Side-chain replacements in an antibody Fv directed at the Lsb5 VHS domain

The target is the VHS domain of Lsb5, a protein of the fission yeast Schizosaccharomyces pombe. The site is a largely helical surface that mixes charged, polar and hydrophobic side chains.

Target sequence: LTSRDTDDEDLSGIVQLSEAVNLTVTGPREASRTLRKKLKYSTPHEQVRALVILQALIENAGSHFLQNFSDEKLEDRMLQCATNSEYSKPVRKRAIHMIKLWHNDYSNVRGMESMSSLVSRLPQRQSSAS

Starting Fv: VH: QVQLQESGPGLVKPSETLSLTCTVSGFEVEFEYWHWVRQAPGKGLEWLGVINEFRRTTYNTPFTSRLTISVDTSKNQFSLKLSSVTAADTAVYYCARQVFNGFGHWGQGTLVTVSS VL: EIVLTQSPDFQSVTPKEKVTITCRASQSVSIYLHWYQQKPDQSPKLLIKHASESMSGIPSRFSGSGSGTDFTLTINSLEAEDAATYYCQQALSYPWTFGQGTKLEIK

Predicted starting complex, target first:
């Protein structure tokens, strides 16, 4: 489930990953946990890749994944990626976009209720530190 | 609400370049997959190509030498250029946003006629 | 390239009847098959994603089934407003391809 030096637009790998995470009841949660750890500990390049993979799974893996992948830890990590200035600008911009996209397109999708609500927890003026 | 609207000349002469722009509102174009699809009058849908969030393109095989898709983030637009057109390129052209690994949002389409 | 063949090409149907449209792929597309509805002079509309998952707001009379190479769109009690052309589309691999379309008319 780890990120690789594969071409970012290669969709064939995501189909295989989607099928693998759906083979077990716990697969979506295990995928989420692995991606969350990559977002916490890895390089900015690997963090961007992890976000790309997460969104690709959300789009491709179907209802089993969508109803089982999220939890408070992943939610908090996404907010950190979007708002914490220690993340690189490419990571922050992508995370913000994903949170807005989930609100716009996934508000009525079963299992995406909490993720589609994360937009309300974004600051209006990104990190106006005092 | 995401809205897509195609614009460009409705008439193009043979051998010239067909050029269309899709203006996106309600959402930012930067991190999305953007597609062009066309439909000749009375015919079915034909996928032309896509540009991904890293600005890489994939084109349907018959169009690889003639098609260019590009993004302009400052205008929140993406564009299609199809060179060396013939009457066979007469069609309604749709821009589309990829969501759910399919075409979840479509423009209303614009007819482009290739004629002398 | 993955070829999608729909059946039938055309069907004239009495309201309230059940309609079945099939889509056969030249090689497996797993669940990555979508169904679109296109009414005259309108853009296509995504009805069913991933073979069987209805988009939000789609009437419950529409359902999809299948995986691999054989897929079915079912309309369980046709309404007059369902007169349209229906397309299947695969999204497993580029180039993405559409079926040739199935036109439904109401008697």
């Amino acid at each position: 489930l780890t990120s690789r030096d594969t071409d970012d637009e290669d969709l064939s790998g995501i189909v295989q990953l989607s099928e693998a995470v759906n083979l077990t009841v716990t697969g979506p949660r295990e995928a989420s946990r692995t991606l969350r750890k990559k977002l916490k500990y890895s390089t900015p390049h690997e963090q961007v890749r992890a976000l790309v993979i997460l969104q690709a799974l959300i789009e491709n893996a179907g209802s089993h994944f969508l109803q089982n992948f999220s939890d408070e830890k992943l939610e908090d990590r996404m907010l950190q990626c979007a708002t914490n200035s220690e993340y690189s600008k490419p990571v922050r911009k992508r995370a913000i976009h994903m949170i807005k996209l989930w609100h716009n397109d996934y508000s009525n999708v079963r299992g995406m209720e909490s993720m589609s609500s994360l937009v309300s927890r974004l600051p209006q003026r990104q990190s106006s530190a005092s | 609400q995401v809205q897509l609207q195609e614009s460009g000349p409705g008439l193009v002469k043979p051998s010239e370049t067909l050029s269309l722009t899709c203006t996106v509102s309600g959402f930012e174009v930067e991190f999305e997959y953007w597609h062009w699809v066309r439909q000749a009058p009375g015919k079915g849908l034909e996928w032309l190509g896509v540009i991904n969030e890293f600005r890489r393109t994939t084109y349907n095989t018959p169009f690889t030498s003639r098609l260019t898709i590009s993004v302009d983030t400052s205008k929140n637009q993406f564009s299609l250029k199809l060179s060396s057109v013939t009457a066979a390129d007469t069609a309604v052209y749709y821009c589309a946003r990829q969501v759910f690994n399919g075409f979840g949002h479509w423009g209303q389409g614009t007819l482009v006629t290739v004629s002398s | 390239e993955i070829v999608l063949t729909q059946s039938p090409d055309f069907q004239s149907v009495t309201p309230k009847e059940k309609v079945t449209i099939t889509c056969r792929a030249s090689q497996s597309v797993s669940i990555y098959l979508h169904w679109y509805q296109q009414k005259p002079d309108q853009s296509p509309k995504l009805l069913i994603k991933h073979a069987s998952e209805s988009m939000s707001g789609i009437p419950s009379r529409f359902s999809g089934s299948g995986s691999g190479t054989d897929f079915t769109l079912t309309i369980n009690s046709l309404e007059a407003e369902d007169a349209a052309t229906y397309y299947c589309q695969q999204a497993l691999s580029y180039p993405w391809t559409f079926g040739q379309g199935t036109k439904l008319e109401i008697k």

All structures and outcomes here are computed from modelled interfaces, not measured. Numbering is sequential along each chain and follows no antibody scheme. Binder residues are marked heavy or light, and all others belong to the target.

In the starting model, heavy CDR1 lies against Lys93, Arg94 and His97, while heavy CDR3 reaches Asn60, Asp105 and Tyr106. The light chain meets Leu11, Val15, Glu19 and Asn60. Each design is made from, and compared with, the best so far, called the working design.

1. For heavy V29I, F31Y and N52D, the prediction is that binding deteriorates. Heavy position 29 has no stable target contact with either side chain, and heavy Tyr31 keeps the phenylalanine's contacts with Lys93, Arg94 and His97. Heavy Asn52 only grazes Glu9, whereas aspartate presses a like charge against it. That repulsion may outweigh new hydrogen bonds to Asp8 and His97, although its effect is not isolated.

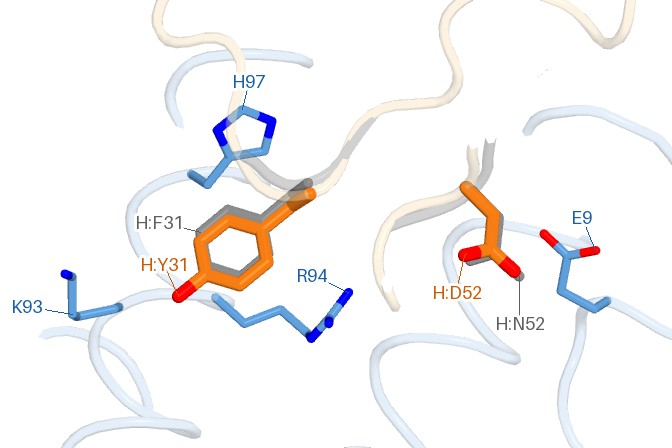
Heavy F31Y and N52D near target Glu9, Lys93, Arg94 and His97, with old side chains gray, new ones orange and target residues blue. Throughout, dashed lines are the polar contacts of just the one model drawn; only those that persist from model to model count as bonds in the text.

2. Heavy R56K with light M55V seems to hurt predicted binding. Heavy Arg56 forms salt bridges with Asp7 and Glu9, while the lysine pairs with Asp8 instead. Heavy Glu53 ends up near the like-charged Asp7, and heavy CDR3 loses some packing against Asp105 and Asn60. These shifts may explain the decline, but an indirect effect of light position 55, which makes no lasting contact, remains possible.

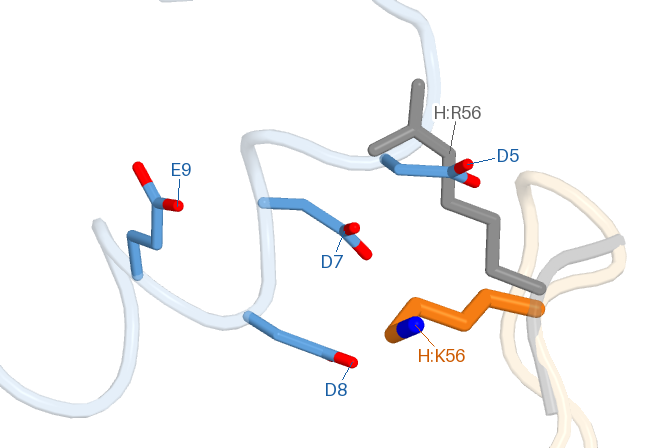
Heavy R56K near target Asp5, Asp7, Asp8 and Glu9.

3. In this binder, heavy F100D sharply reduces predicted binding. The phenylalanine rests against Asp105 and Tyr106; with aspartate, the binder cannot be placed reliably. There are thus no new contacts to interpret, but removing an aromatic surface and bringing a carboxylate toward Asp105 would both plausibly be costly.

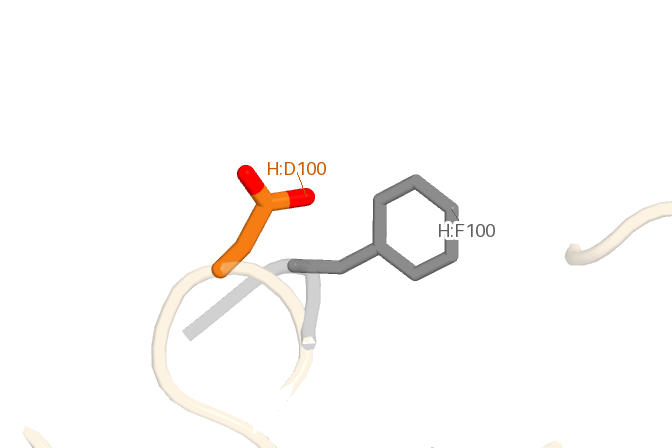
Heavy F100D, with the old binder overlaid on the new pose and no target residue near enough to draw.

4. The binder bearing heavy R97Y, heavy Q98N and light L92I is expected to hold the target far less well than the working design. The salt bridge from heavy Arg97 to Asp105 becomes a neutral tyrosine's hydrogen bond, and light position 92 loosens against Val15. Heavy position 98 brushes Glu59 either way. Neighboring heavy CDR3 residues lose contacts with Asp105, Tyr106 and Asn60, suggesting a disturbed loop that no single replacement can be blamed for.

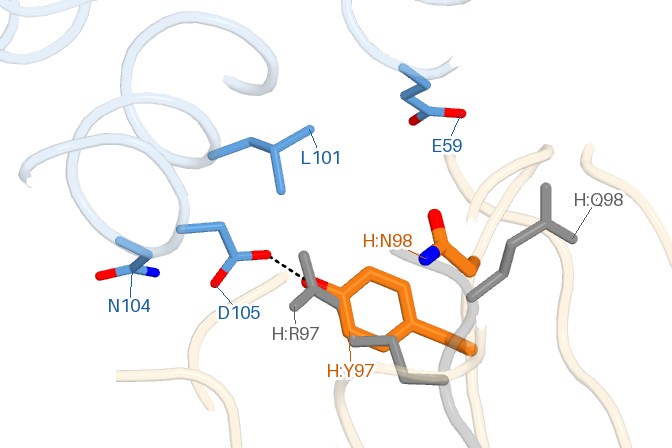
Heavy R97Y and Q98N near target Glu59, Leu101, Asn104 and Asp105.

5. With heavy F31Y, E53D and R56I, computed binding holds about steady. Heavy Tyr31 retains the ring's partners, and the shorter heavy Asp53 still pairs with Arg94. Heavy Ile56 gives up the salt bridges to Asp7 and Glu9, and heavy Glu30 loses its bridge to Lys93, so these charge pairs appear dispensable or compensated here. The starting Fv remains the working design.

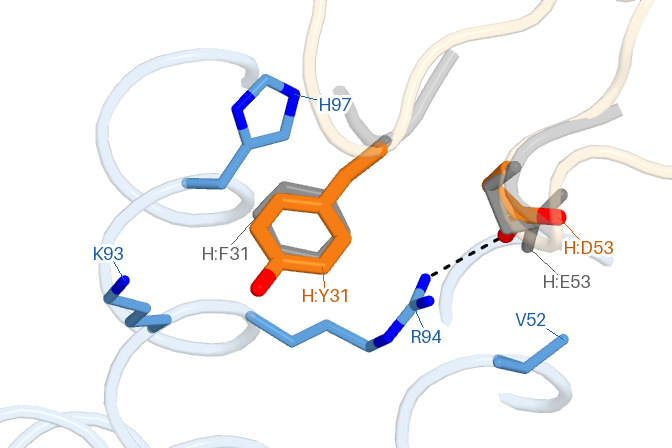
Heavy F31Y and E53D near target Val52, Lys93, Arg94 and His97.

6. Light Y32A with light S56Y seems to matter little for modelled binding. Alanine removes the ring's packing against Val15 and Asn60 and its hydrogen bond to the Asn60 backbone. Light Tyr56, however, settles against Asn108, which serine scarcely reaches, and heavy Phe54 gains contacts. Losses and gains may cancel, and neither replacement is kept.

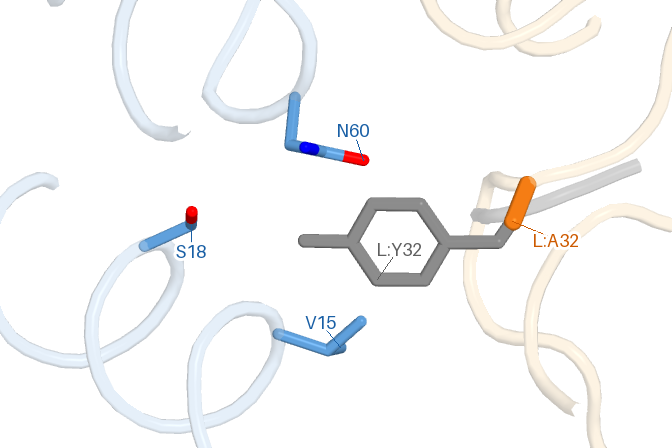
Light Y32A near target Val15, Ser18 and Asn60.

7. In this binder, light S30L slightly boosts predicted binding. Serine's hydrogen bond to Glu19 gives way to a glancing contact between leucine and Val15. This exchange does not readily explain the gain. Light Leu30 enters the working design.

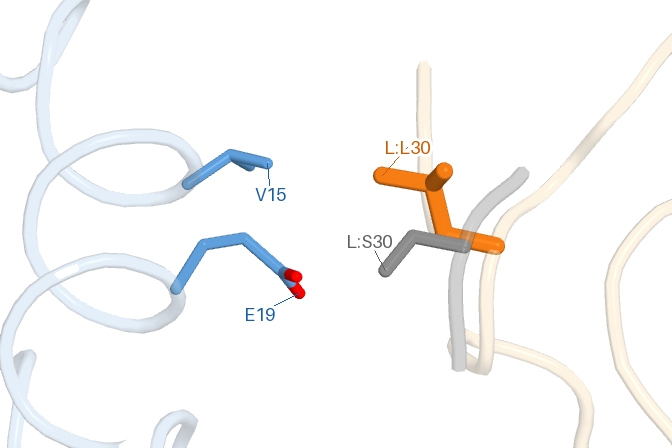
Light S30L near target Val15 and Glu19.

8. The binder bearing heavy F31Y, E53D and F54L is predicted to bind less well than the working design. Heavy Asp53 preserves the bridge to Arg94, but heavy Tyr31 no longer lies against that residue. Heavy Leu54 gives up the ring's contact with Val52 and only skims Arg94, while heavy Asn101 releases Asn60. The first two replacements also occur in the neutral design 5, which casts suspicion on heavy F54L, though the backgrounds differ.

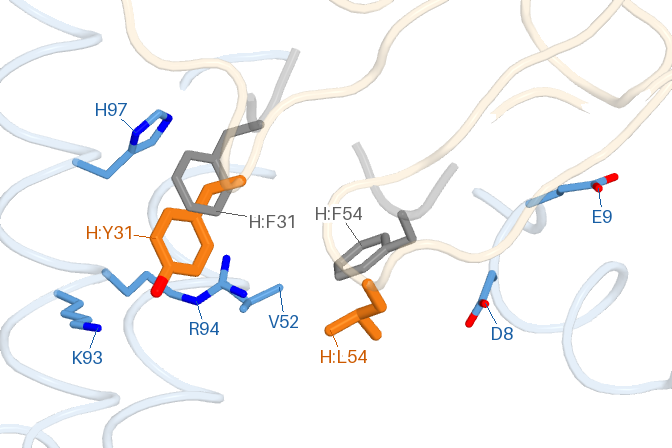
Heavy F31Y and F54L near target Asp8, Glu9, Val52, Lys93, Arg94 and His97.

9. For heavy E30Q, heavy F31Q and light L30Y, computed binding deteriorates greatly. These replacements remove the charge that pairs with Lys93 and the ring lying across Lys93, Arg94 and His97, and add bulk near Val15. No dependable model of the complex results. Loss of a heavy CDR1 anchor is a reasonable inference, but the light replacement may contribute.

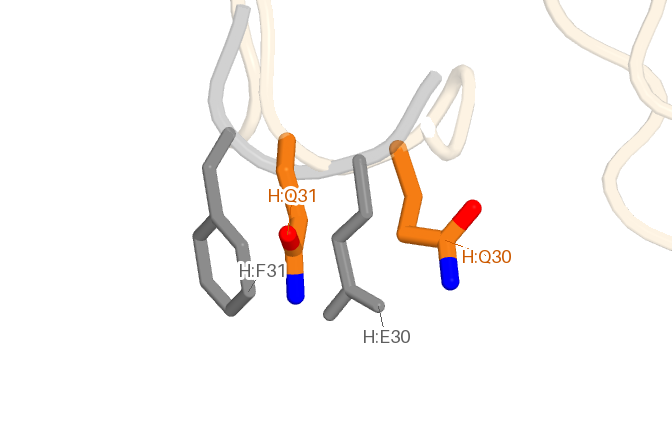
Heavy F31Q and E30Q, with the old binder overlaid on the new pose and no target residue near enough to draw.

10. Heavy V29I with heavy Y33H seems to help predicted binding. Neither position contacts the target consistently, before or after. The heavy Glu30 backbone gains a hydrogen bond to His97, but that bond also appears in designs that do not improve. The contacts therefore leave the gain unexplained, although better support of the loop is conceivable. Both replacements are carried forward.

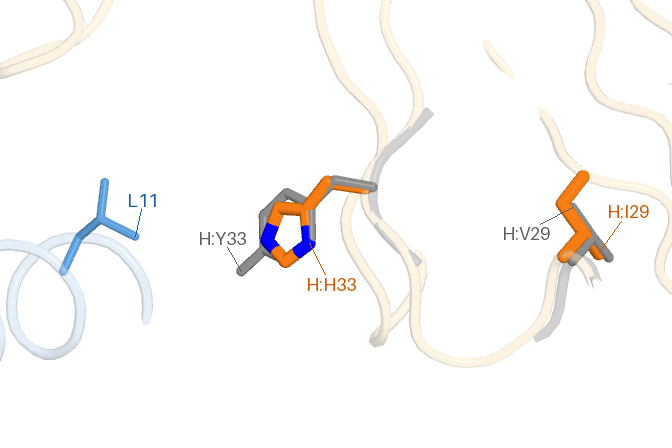
Heavy Y33H and V29I, shown with target Leu11.

11. In this binder, light L30I, I31Y and L33M leave predicted binding essentially unaltered. Light position 30 trades its faint Val15 contact for packing against Glu19. Unlike the isoleucine it replaces, light Tyr31 reaches the target, forming hydrogen bonds with Glu19, Asn22 and the Ala61 backbone. Light position 33 remains without a stable contact. The new bonds may only repay the cost of displacing water, or be offset by another replacement. The working design is unchanged.

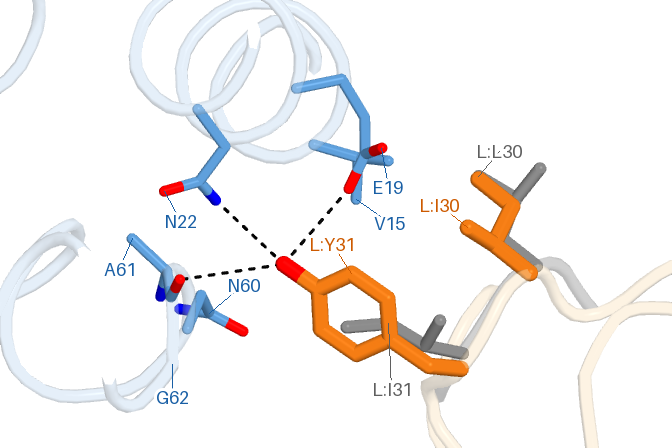
Light I31Y and L30I near target Val15, Glu19, Asn22, Asn60, Ala61 and Gly62.

12. The binder bearing light Y32F is expected to grip the target less well than the working design. Tyrosine lies against both Val15 and Asn60, whereas phenylalanine keeps only Asn60. Light His50 also loses its Asn60 packing, and heavy CDR1 contacts shift. In this background, the hydroxyl may help to seat the ring.

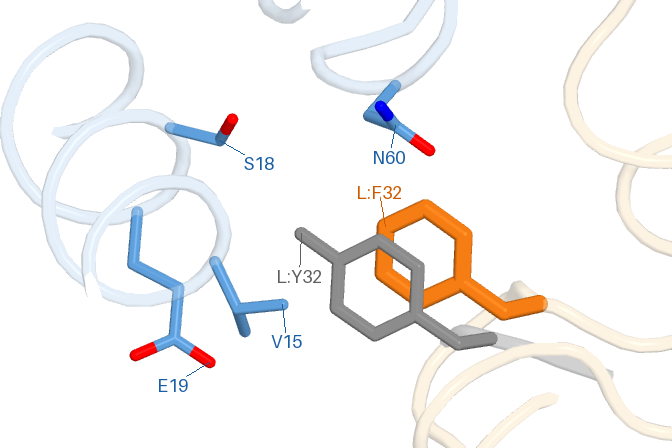
Light Y32F near target Val15, Ser18, Glu19 and Asn60.

13. With light L30I and Y32F, modelled binding deteriorates slightly. Light Phe32 now preserves both the Val15 and Asn60 contacts, and light Ile30 grazes Glu19 as well as Val15. Light His50 again loses its packing against Asn60. The isoleucine may soften the penalty seen in design 12 by keeping the ring near Val15, but the pair is not retained.

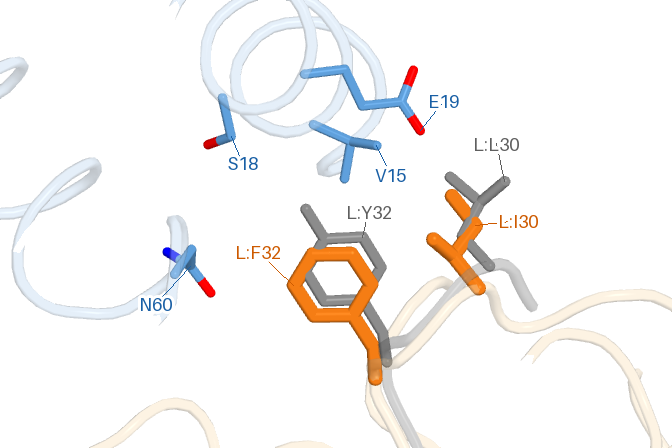
Light Y32F and L30I near target Val15, Ser18, Glu19 and Asn60.

14. Light L30I, I31Y and Y32F together seem to help predicted binding. Light Ile30 rests against Glu19, light Tyr31 adds hydrogen bonds to Asn22 and the Asn60 backbone, and light Phe32 keeps Val15 and Asn60. Only light I31Y separates this design from design 13, so it earns the credit in this background. Since design 11 is neutral, the benefit apparently depends on light position 32, 33 or both. All three replacements are kept.

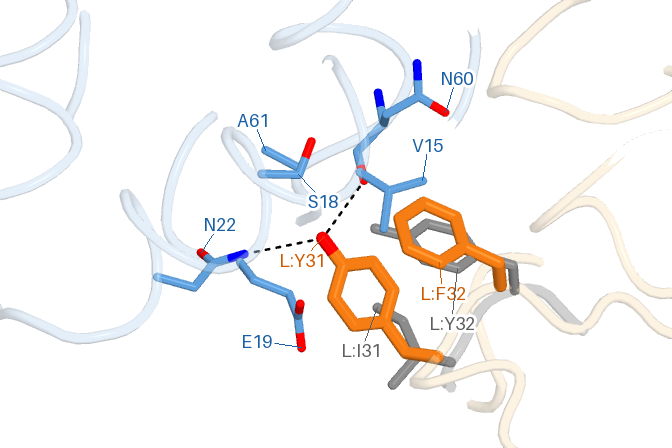
Light Y32F and I31Y near target Val15, Ser18, Glu19, Asn22, Asn60 and Ala61.

Design 14 is the best overall and is predicted to bind far better than the starting Fv. It carries heavy V29I and Y33H with light S30I, I31Y and Y32F.

Final Fv: VH: QVQLQESGPGLVKPSETLSLTCTVSGFEIEFEHWHWVRQAPGKGLEWLGVINEFRRTTYNTPFTSRLTISVDTSKNQFSLKLSSVTAADTAVYYCARQVFNGFGHWGQGTLVTVSS VL: EIVLTQSPDFQSVTPKEKVTITCRASQSVIYFLHWYQQKPDQSPKLLIKHASESMSGIPSRFSGSGSGTDFTLTINSLEAEDAATYYCQQALSYPWTFGQGTKLEIK

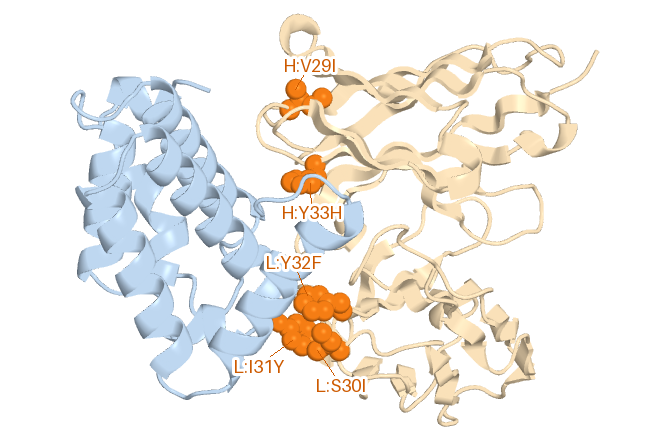
The final complex, with the target pale blue, the binder pale orange and side chains that differ from the start as orange spheres.

On the heavy chain, the predictions favor aromatic rings flanked by complementary charges. The clearest case is heavy Phe100, which lies against Tyr106 and Val109 in the final model, while heavy Arg97 pairs with Asp105 and heavy Asn101 bonds to Asn60. Heavy Phe27, never varied, and a ring at heavy position 31 cover the helix around His97. An acid at heavy position 53 meets Arg94. Heavy Ile29 and His33 are favored as a pair, and heavy Phe54 is probably worth retaining.

On the light chain, the predictions favor a branched hydrophobic residue at position 30, a tyrosine at 31 that reaches target Asn22 and Asn60, and phenylalanine at 32 only alongside those neighbors. They disfavor acids facing target Asp105 or Glu9, and combinations that remove heavy Arg97 or the ring at heavy position 31. Additional hydrogen bonds alone do not guarantee better predicted binding, so adjacent loop positions are best judged together.